# Mutations at the interface between a minibinder and calmodulin

The calcium sensor calmodulin presents methionine-rich hydrophobic pockets amid a strongly acidic surface, so a binder must contend with both nonpolar cavities and exposed charge. Here a 79-residue, three-helix minibinder was mutated stepwise, and each mutant was compared with its parent, the best design up to that point. All structures, gains, losses and neutral effects were computational estimates rather than measurements.

Target sequence: MEDAFTEEQIAEFKEAFRIFDKDGDGTISTKELGTVLRSLGQNPTEAELQDMITEVDANGNGTIEYPEFLTMMSKKMKDSDTNEAEMREAFRLFDKDENGFISADELRHIMTNLGERLTEEECFEMIKEADVDGDGQINYEEFIKMMSSK

Starting binder sequence: PPPPESRRRRRRRLRRRFAYAVFEYLLIRRLQRNPAIPPAAVEEIRAELEEARRSGDLRLYRALIRVIDFALWLIELAQ

Co-folded model of the target and the binder:
């Protein structure tokens, strides 16, 4: 556990686990999993829910405990964080000028469209460390660095 | 009102906001592309995420992203 997660990520996963674990007993049950899957338009049976838990439950006790949840999130993040095709697609959509860069102004526009209002100064501050060239723009590699956990 | 943040802490907070906005965008695209996920469910999820974000409850917003991401991962494993 010294490995993949920052303190901020651990706090986020703990909060996510708390959303599942509504009764606070330290486990995710088939009831709680079913509620979330139905919100995704699934209609799993109790047997199907049990099968899903069994697939990821290293202890075999029929529930998902927080340490198991963290382990699964670590495994999943390795798979998700390296999906180059999706990241390049996002970059292309954000790079509206198609010049290979996203400027601070484009970032501000993107963030507004995603529901986040940032000032021009905040956007410039955000890219400052990732903008290794110091030109007020970021390329794909710098975009990936900003997306990466530190 | 809370005290001013240090410059480094503010930069990290801004980056997390950006990362989660992009992560939400990508998550929605994954949901849209999965044939097992009805379009109506995607729109309900989008509305729930927007409400959490608009309310300023960033912990809830980010937790919801993780919950949906985890659930979609389980669906993908079953496929």
């Amino acid at each position: 556990m010294e490995d993949a997660f920052t303190e901020e990520q651990i706090a986020e996963f703990k909060e996510a686990f708390r959303i599942f674990d509504k009764d606070g007993d330290g486990t995710i049950s088939t009831k709680e999993l079913g509620t979330v899957l139905r919100s995704l338009g699934q209609n799993p049976t109790e047997a199907e829910l049990q099968d899903m838990i069994t697939e990821v439950d290293a202890n075999g006790n029929g529930t998902i405990e927080y340490p198991e949840f963290l382990t699964m999130m670590s495994k999943k993040m390795k798979d998700s964080d390296t999906n180059e095709a999706e990241m390049r697609e996002a970059f292309r959509l954000f790079d509206k000028d198609e010049n290979g860069f996203i400027s601070a102004d484009e970032l501000r526009h993107i963030m507004t469209n995603l529901g986040e209002r940032l000032t021009e100064e905040e956007c410039f501050e955000m890219i400052k460390e990732a903008d290794v060239d110091g030109d007020g723009q970021i390329n794909y590699e710098e975009f990936i660095k900003m997306m990466s956990s530190k | 009102p809370p005290p001013p943040e240090s410059r480094r802490r503010r930069r990290r907070r801004l980056r997390r906001r950006f990362a989660y906005a992009v992560f939400e965008y990508l998550l929605i695209r994954r949901l849209q592309r999965n044939p097992a996920i009805p379009p109506a469910a995607v729109e309900e999820i989008r509305a729930e995420l927007e409400e959490a974000r608009r309310s300023g409850d960033l912990r809830l917003y980010r937790a919801l992203i993780r919950v949906i991401d985890f659930a979609l991962w389980l669906i993908e494993l079953a496929q």

## R17K and R29K

The binder was modified through R17K and R29K, and its predicted affinity held steady. Lys17 kept the salt bridge to target Glu116 and added packing against Met111 and Leu114, whereas Lys29 lost the bridge to target Glu89. These changes may have offset each other, and the starting design remained the parent.

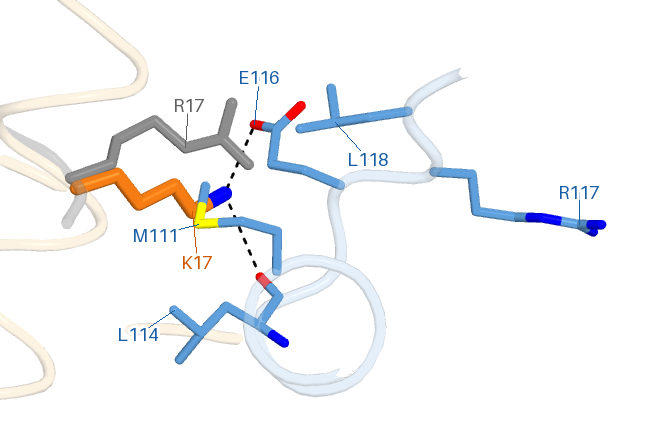
R17K, with the old side chain in gray, the new one in orange, and target residues including Met111, Leu114 and Glu116 in blue. Dashes in these pictures mark polar contacts in a single prediction; the text counts only contacts that most of the models share.

## A19Q and R66Y

According to the prediction, A19Q and R66Y made the binder better at holding the target. Gln19 retained alanine's contact with target Met147 and added hydrogen bonds to the backbone of Met146 and Ser149. Tyr66 lay against target Phe13 and Met73, as arginine had, and also reached Glu12. The amide's hydrogen bonds or the ring's suitability for nonpolar neighbors could explain the gain. This mutant became the parent.

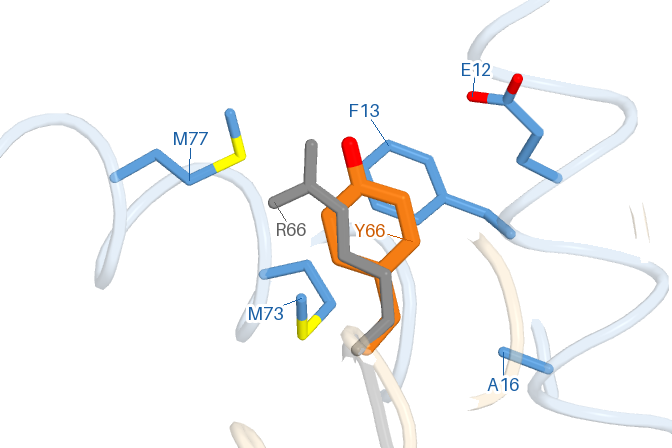
R66Y beside target Glu12, Phe13 and Met73.

## L31Y and I45F

Our model suggested that L31Y and I45F greatly hindered recognition of the target. Tyr31 pressed against target Leu40, which leucine had only grazed, and Phe45 kept that same neighbor while adding target Ser39. Binder Ile37 and Val67, however, lost contact with target Leu40 and Val36, respectively. The larger rings may have disturbed nearby packing.

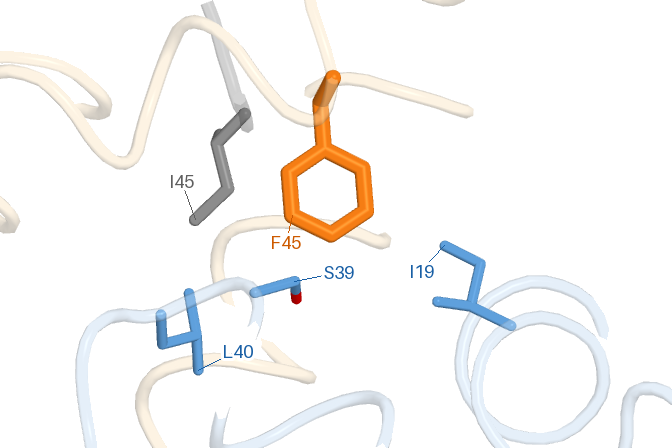
I45F near target Ser39 and Leu40, with the parent superimposed on the new pose.

## F70Y and L72A

In predicted binding, the F70Y/L72A mutant underperformed the parent. Tyr70 stayed among target Phe20, Ile64, Phe69 and Met72 but lost Met73, while binder position 72 remained marginal to the interface. Either a buried hydroxyl or the loss of leucine's bulk could have been responsible.

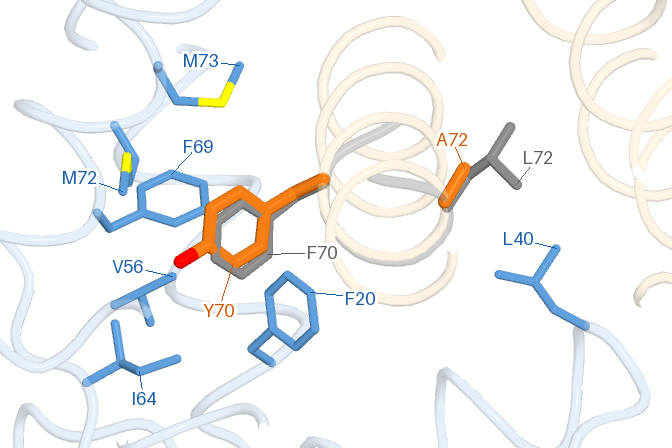
F70Y and L72A with target Phe20, Leu40, Phe69 and Met73.

## R17E and I68T

With R17E and I68T introduced, predicted affinity fell. Arg17 had formed salt bridges with target Glu116 and Glu122, whereas glutamate merely rested against target Leu118. Charge reversal beside acidic residues was a plausible cause, although Thr68, which like isoleucine only brushed target Leu40, may have contributed.

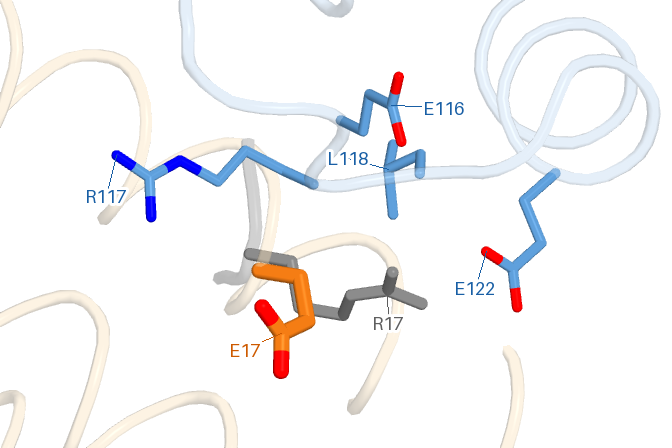
R17E near target Glu116, Leu118 and Glu122.

## F18S and I37L

F18S and I37L were predicted to make the binder worse at holding the target. Phe18 had filled a target pocket lined by Phe94, Leu107, Met111, Met126, Phe143, Met146 and Met147; serine reached only Met111 and Met126. Because Leu37 preserved the contact with target Leu40, the vacated pocket seemed the likelier cause.

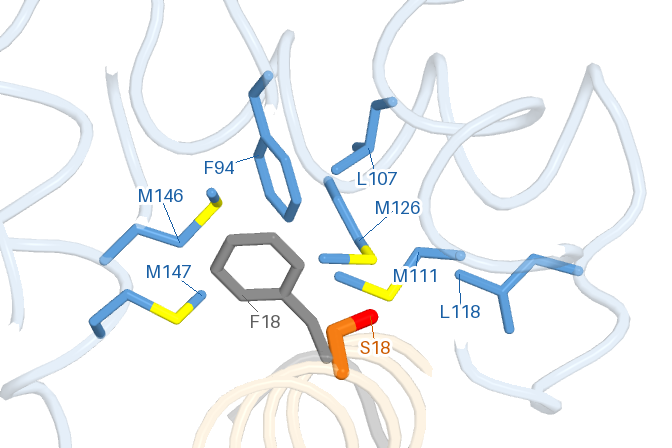
F18S among target Phe94, Met111, Met126 and Met146.

## L31F and A41E

The model indicated that L31F and A41E severely impaired recognition. Phe31 engaged target Leu40 more fully than leucine had, and Glu41 added target Gly41 to alanine's contact with Leu40, but binder Ile37 lost its hold there. Crowding, or a carboxylate against a nonpolar side chain, may have been costly.

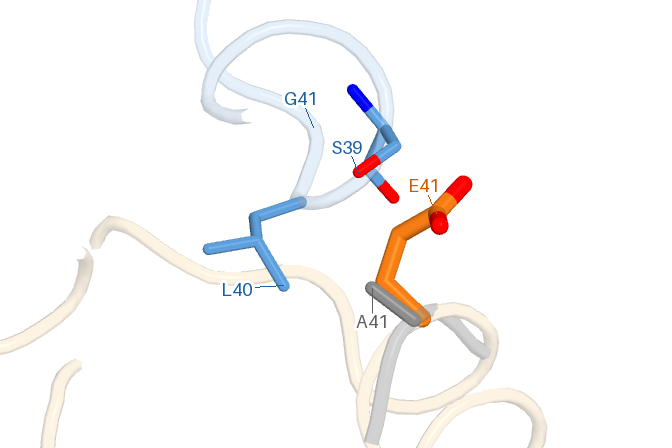
A41E beside target Ser39, Leu40 and Gly41.

## I37E and A71L

Computed binding of the I37E/A71L mutant fell far short of the parent's. Both original residues had rested on target Leu40. Glu37 made no stable contact, and Leu71 only skimmed target Leu33, Val36, Leu37 and Met52. The binder shifted, and its Arg16 lost salt bridges to target Glu8 and Glu12, suggesting that a local misfit had spread.

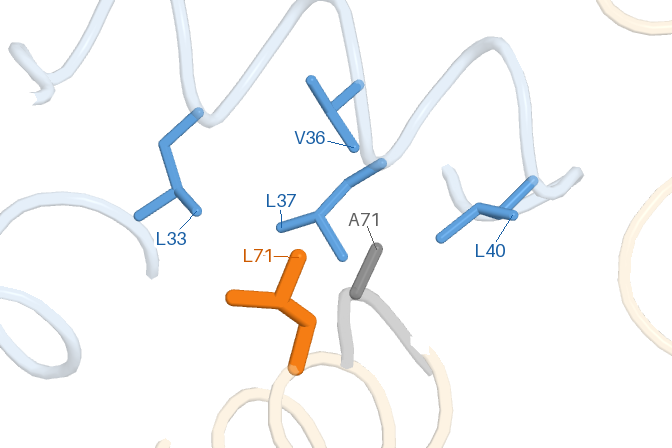
A71L near target Leu33, Val36, Leu37 and Leu40.

## L26M and V67W

The binder was altered through L26M and V67W, and its modelled affinity declined. Met26 exchanged target Glu89 for Met87. Trp67 reached target Phe17, Ile28 and Phe69 and hydrogen-bonded to the Ala16 backbone, but gave up valine's contacts with target Ile19 and Val36. The indole may have been too bulky despite its added reach.

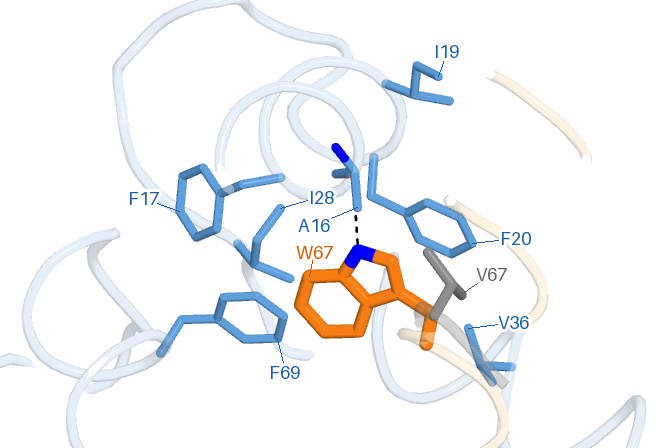
V67W among target Ala16, Phe17, Ile19 and Val36.

## R29Y and V67F

According to the prediction, R29Y and V67F made the binder far worse at holding the target. Tyr29 forfeited the salt bridge to target Glu89. Phe67, like tryptophan, traded target Ile19 and Val36 for Phe17, Ile28 and Phe69. This again suggested that a ring suited the site less well than valine, although neither aromatic substitution was tested alone.

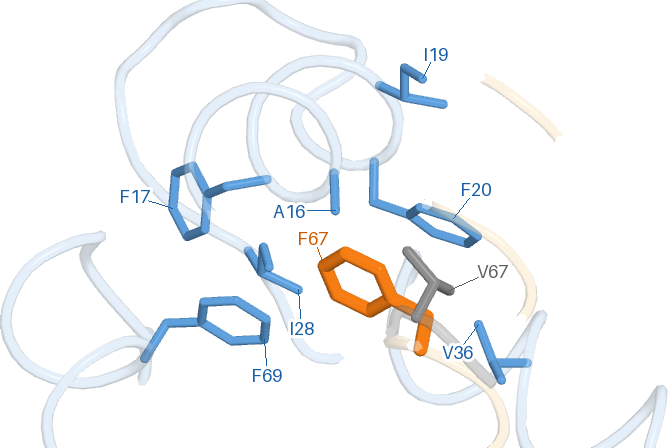
V67F among target Phe17, Ile19, Ile28 and Val36.

## F18Y and R59K

Our model suggested that F18Y and R59K had little effect on recognition. Tyr18 kept target Met111, Met126 and Met146 but lost the rest of phenylalanine's pocket contacts. Lys59 added target Ala11 and Glu12 to the existing Glu15 contact, while approaching the like charge of target Arg18. An aromatic ring apparently preserved enough packing, and the parent was retained.

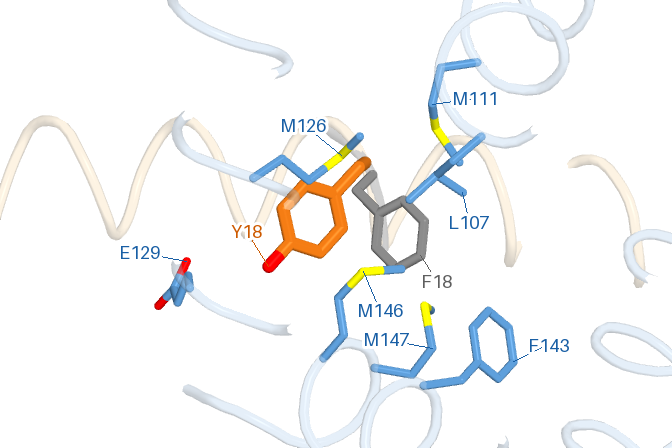
F18Y among target Met111, Met126 and Met146.

## F18Y and F23Y

Predicted binding of the F18Y/F23Y mutant paralleled that of the parent. Tyr18 kept the pocket's methionines but lost target Phe94, Leu107 and Phe143. Tyr23 stayed against target Met147 and added a hydrogen bond to its backbone. Together the hydroxyls offered no evident advantage, and neither was carried forward.

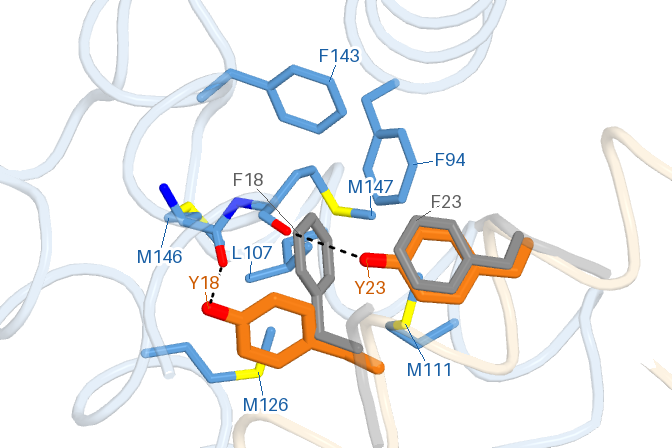
F18Y and F23Y with target Phe94, Met126 and Met147.

## R11K and E24I

On introduction of R11K and E24I, computed affinity dropped. Lys11 lay against target Glu129 as arginine had, and Ile24 lost glutamate's glancing contact with target Leu114. These small differences did not readily explain the decline.

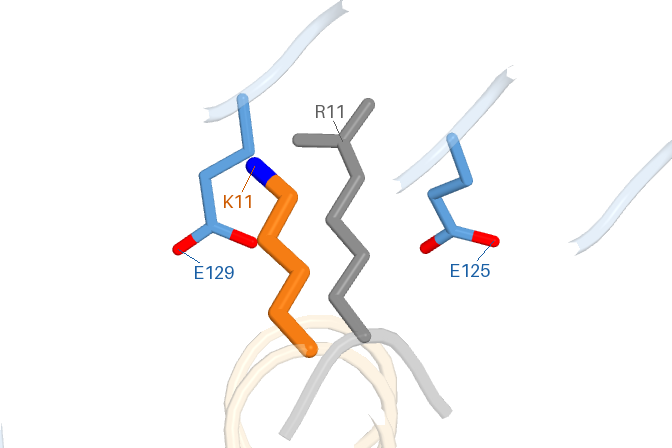
R11K near target Glu125 and Glu129.

## R16H and F70N

R16H and F70N were predicted to leave the binder much less able to hold the target. His16 replaced salt bridges to target Glu8 and Glu12 with a hydrogen bond to the backbone of target Lys150. Asn70 hydrogen-bonded to target Lys76 but kept only Met72 from phenylalanine's pocket. The new bonds probably could not repay the lost charge pairing and nonpolar burial.

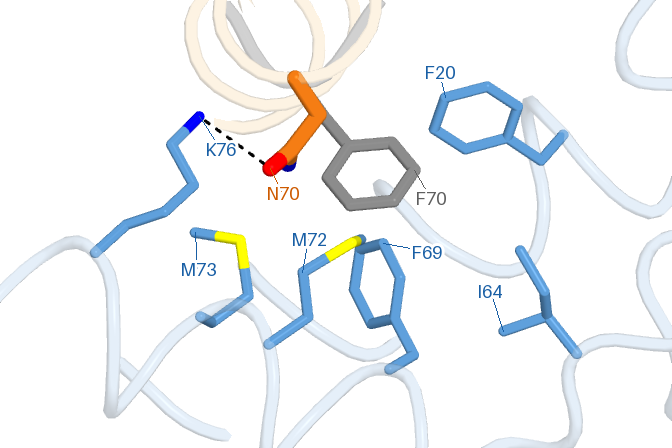
F70N with target Phe20, Phe69, Met72 and Lys76.

## A21P and L74Q

In the model, A21P and L74Q left recognition essentially unchanged. Pro21 kept alanine's contacts with target Met111 and Leu114 and added Glu116. Gln74 gave up leucine's packing against target Leu33 and Val56 and made only faint contacts. Proline usually strains a helix, and the contacts did not explain why this pair was tolerated. The parent was kept.

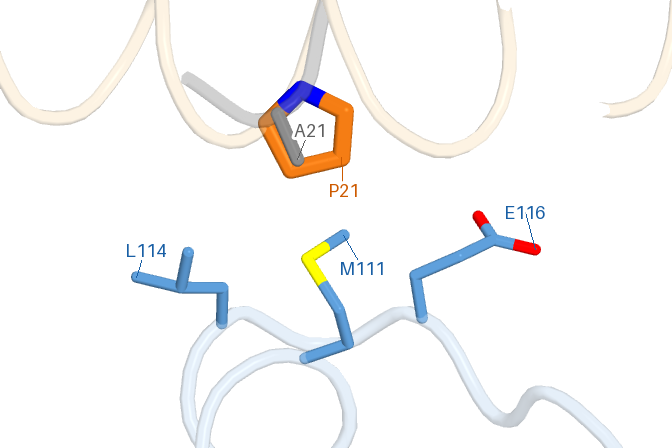
A21P beside target Met111, Leu114 and Glu116.

## F18W and F70Y

The F18W/F70Y mutant roughly matched the parent in predicted binding and did not replace it. Trp18 retained its pocket contacts except target Met147, and Tyr70 all of its own except target Ile64. Both pockets thus appeared to accept other aromatic rings, and the earlier F70Y/L72A decline could not simply be assigned to tyrosine.

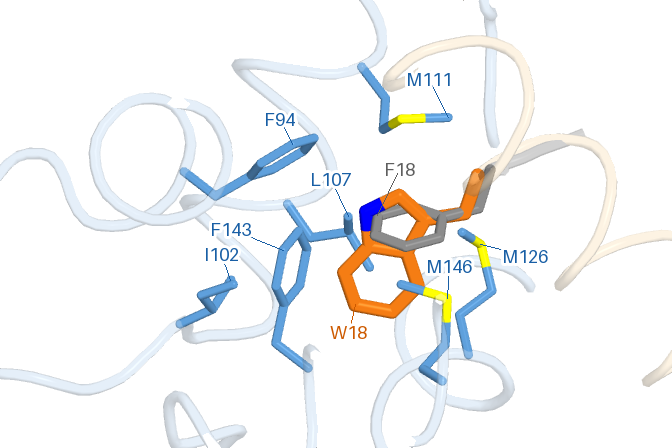
F18W among target Phe94, Leu107, Met126 and Phe143.

## E24I and L77E

The binder was modified through E24I and L77E, and its expected affinity decreased. Ile24 again lacked a stable target contact. Leu77 had lightly touched target Glu55 and Val56, and its replacement put a negative charge near Glu55. Repulsion was plausible, but E24I had now appeared in two unfavorable mutants and may itself have carried a cost.

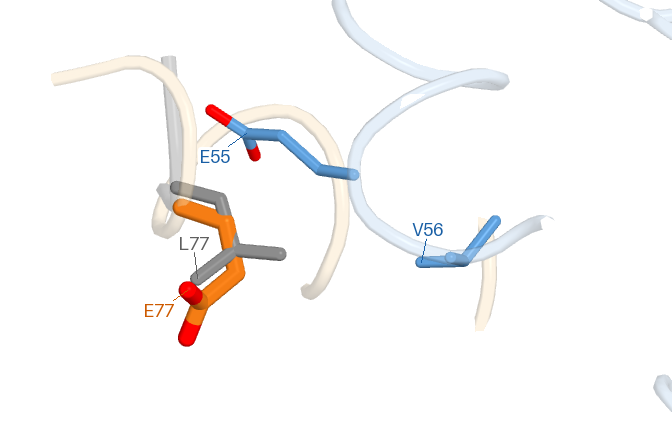
L77E beside target Glu55 and Val56.

## E24K and L74F

According to the prediction, E24K and L74F improved the binder's hold on the target. Phe74 preserved leucine's contacts with target Leu33 and Val56 and extended to Met52, perhaps filling that hollow more completely. Lys24, like glutamate, scarcely touched target Leu114, but its charge may have better suited the acidic target. Binder Arg53 and Arg59 also gained salt bridges to target Glu116 and Glu8, respectively. Neither mutation was isolated, and both passed into the new parent.

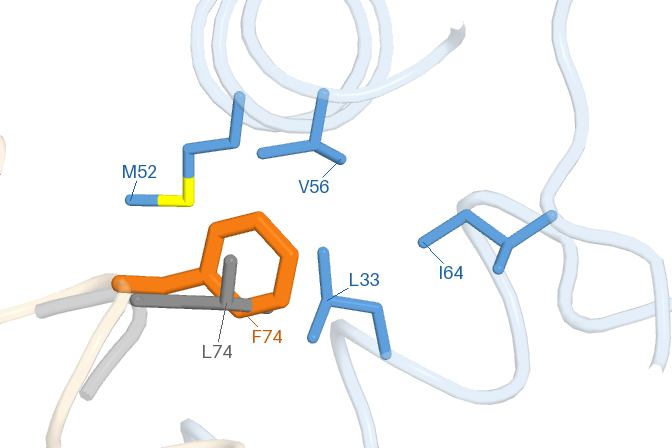
L74F among target Leu33, Met52 and Val56.

## Y20F and R62F

Our model suggested that Y20F and R62F hindered recognition. Phe20 lacked the hydroxyl through which tyrosine had hydrogen-bonded to target Glu12. Phe62 still lay against that glutamate, but without arginine's positive charge. The carboxylate was probably less well accommodated by nonpolar rings.

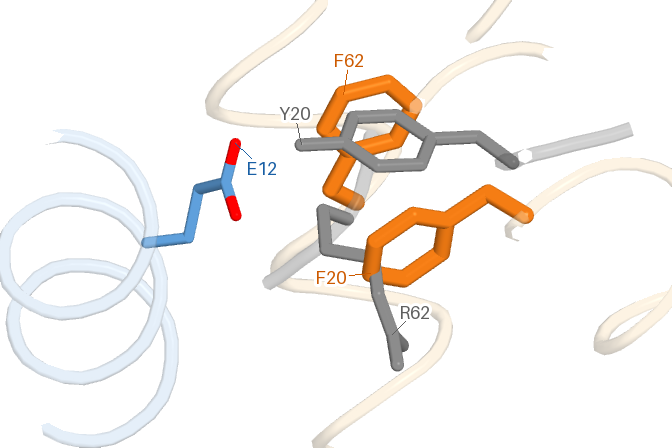
R62F and Y20F around target Glu12.

## The resulting design and the target's preferences

The best design carried A19Q, E24K, R66Y and L74F. It was predicted to bind far better than the starting binder, with a confidently modelled interface.

Final binder sequence: PPPPESRRRRRRRLRRRFQYAVFKYLLIRRLQRNPAIPPAAVEEIRAELEEARRSGDLRLYRALIYVIDFALWFIELAQ

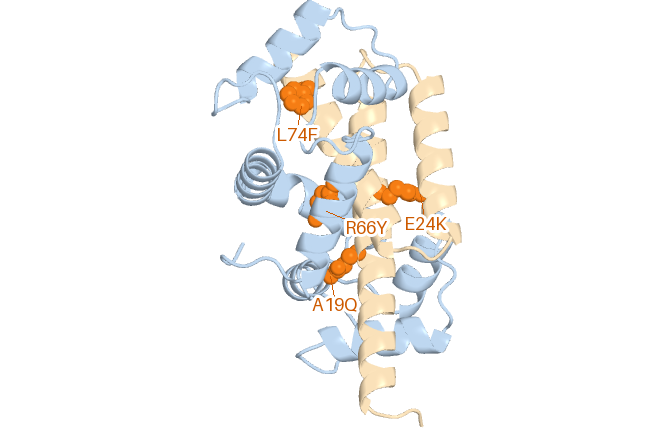
The final complex, with the target in pale blue, the binder in pale orange and the side chains that differ from the start as orange spheres.

The predictions favored aromatic anchors at binder positions 18 and 70, each in a methionine-rich pocket, supported by compact nonpolar residues such as Val67 and Ala71. Within the pairs tested, they also favored a backbone-bonding glutamine at 19 with tyrosine at 66, and lysine at 24 with phenylalanine at 74. Around this core, the preferred binder met target glutamates with arginines, including those at 16, 17, 53 and 59, and with the hydroxyl of Tyr20.

The predictions argued against small polar residues at the anchors, aromatic rings at binder position 67, isoleucine at 24, and added bulk or negative charge around target Leu40. They likewise disfavored placing acids beside target glutamates or stripping those glutamates of polar partners. Because every mutant carried two mutations, these preferences for individual positions remained inferences.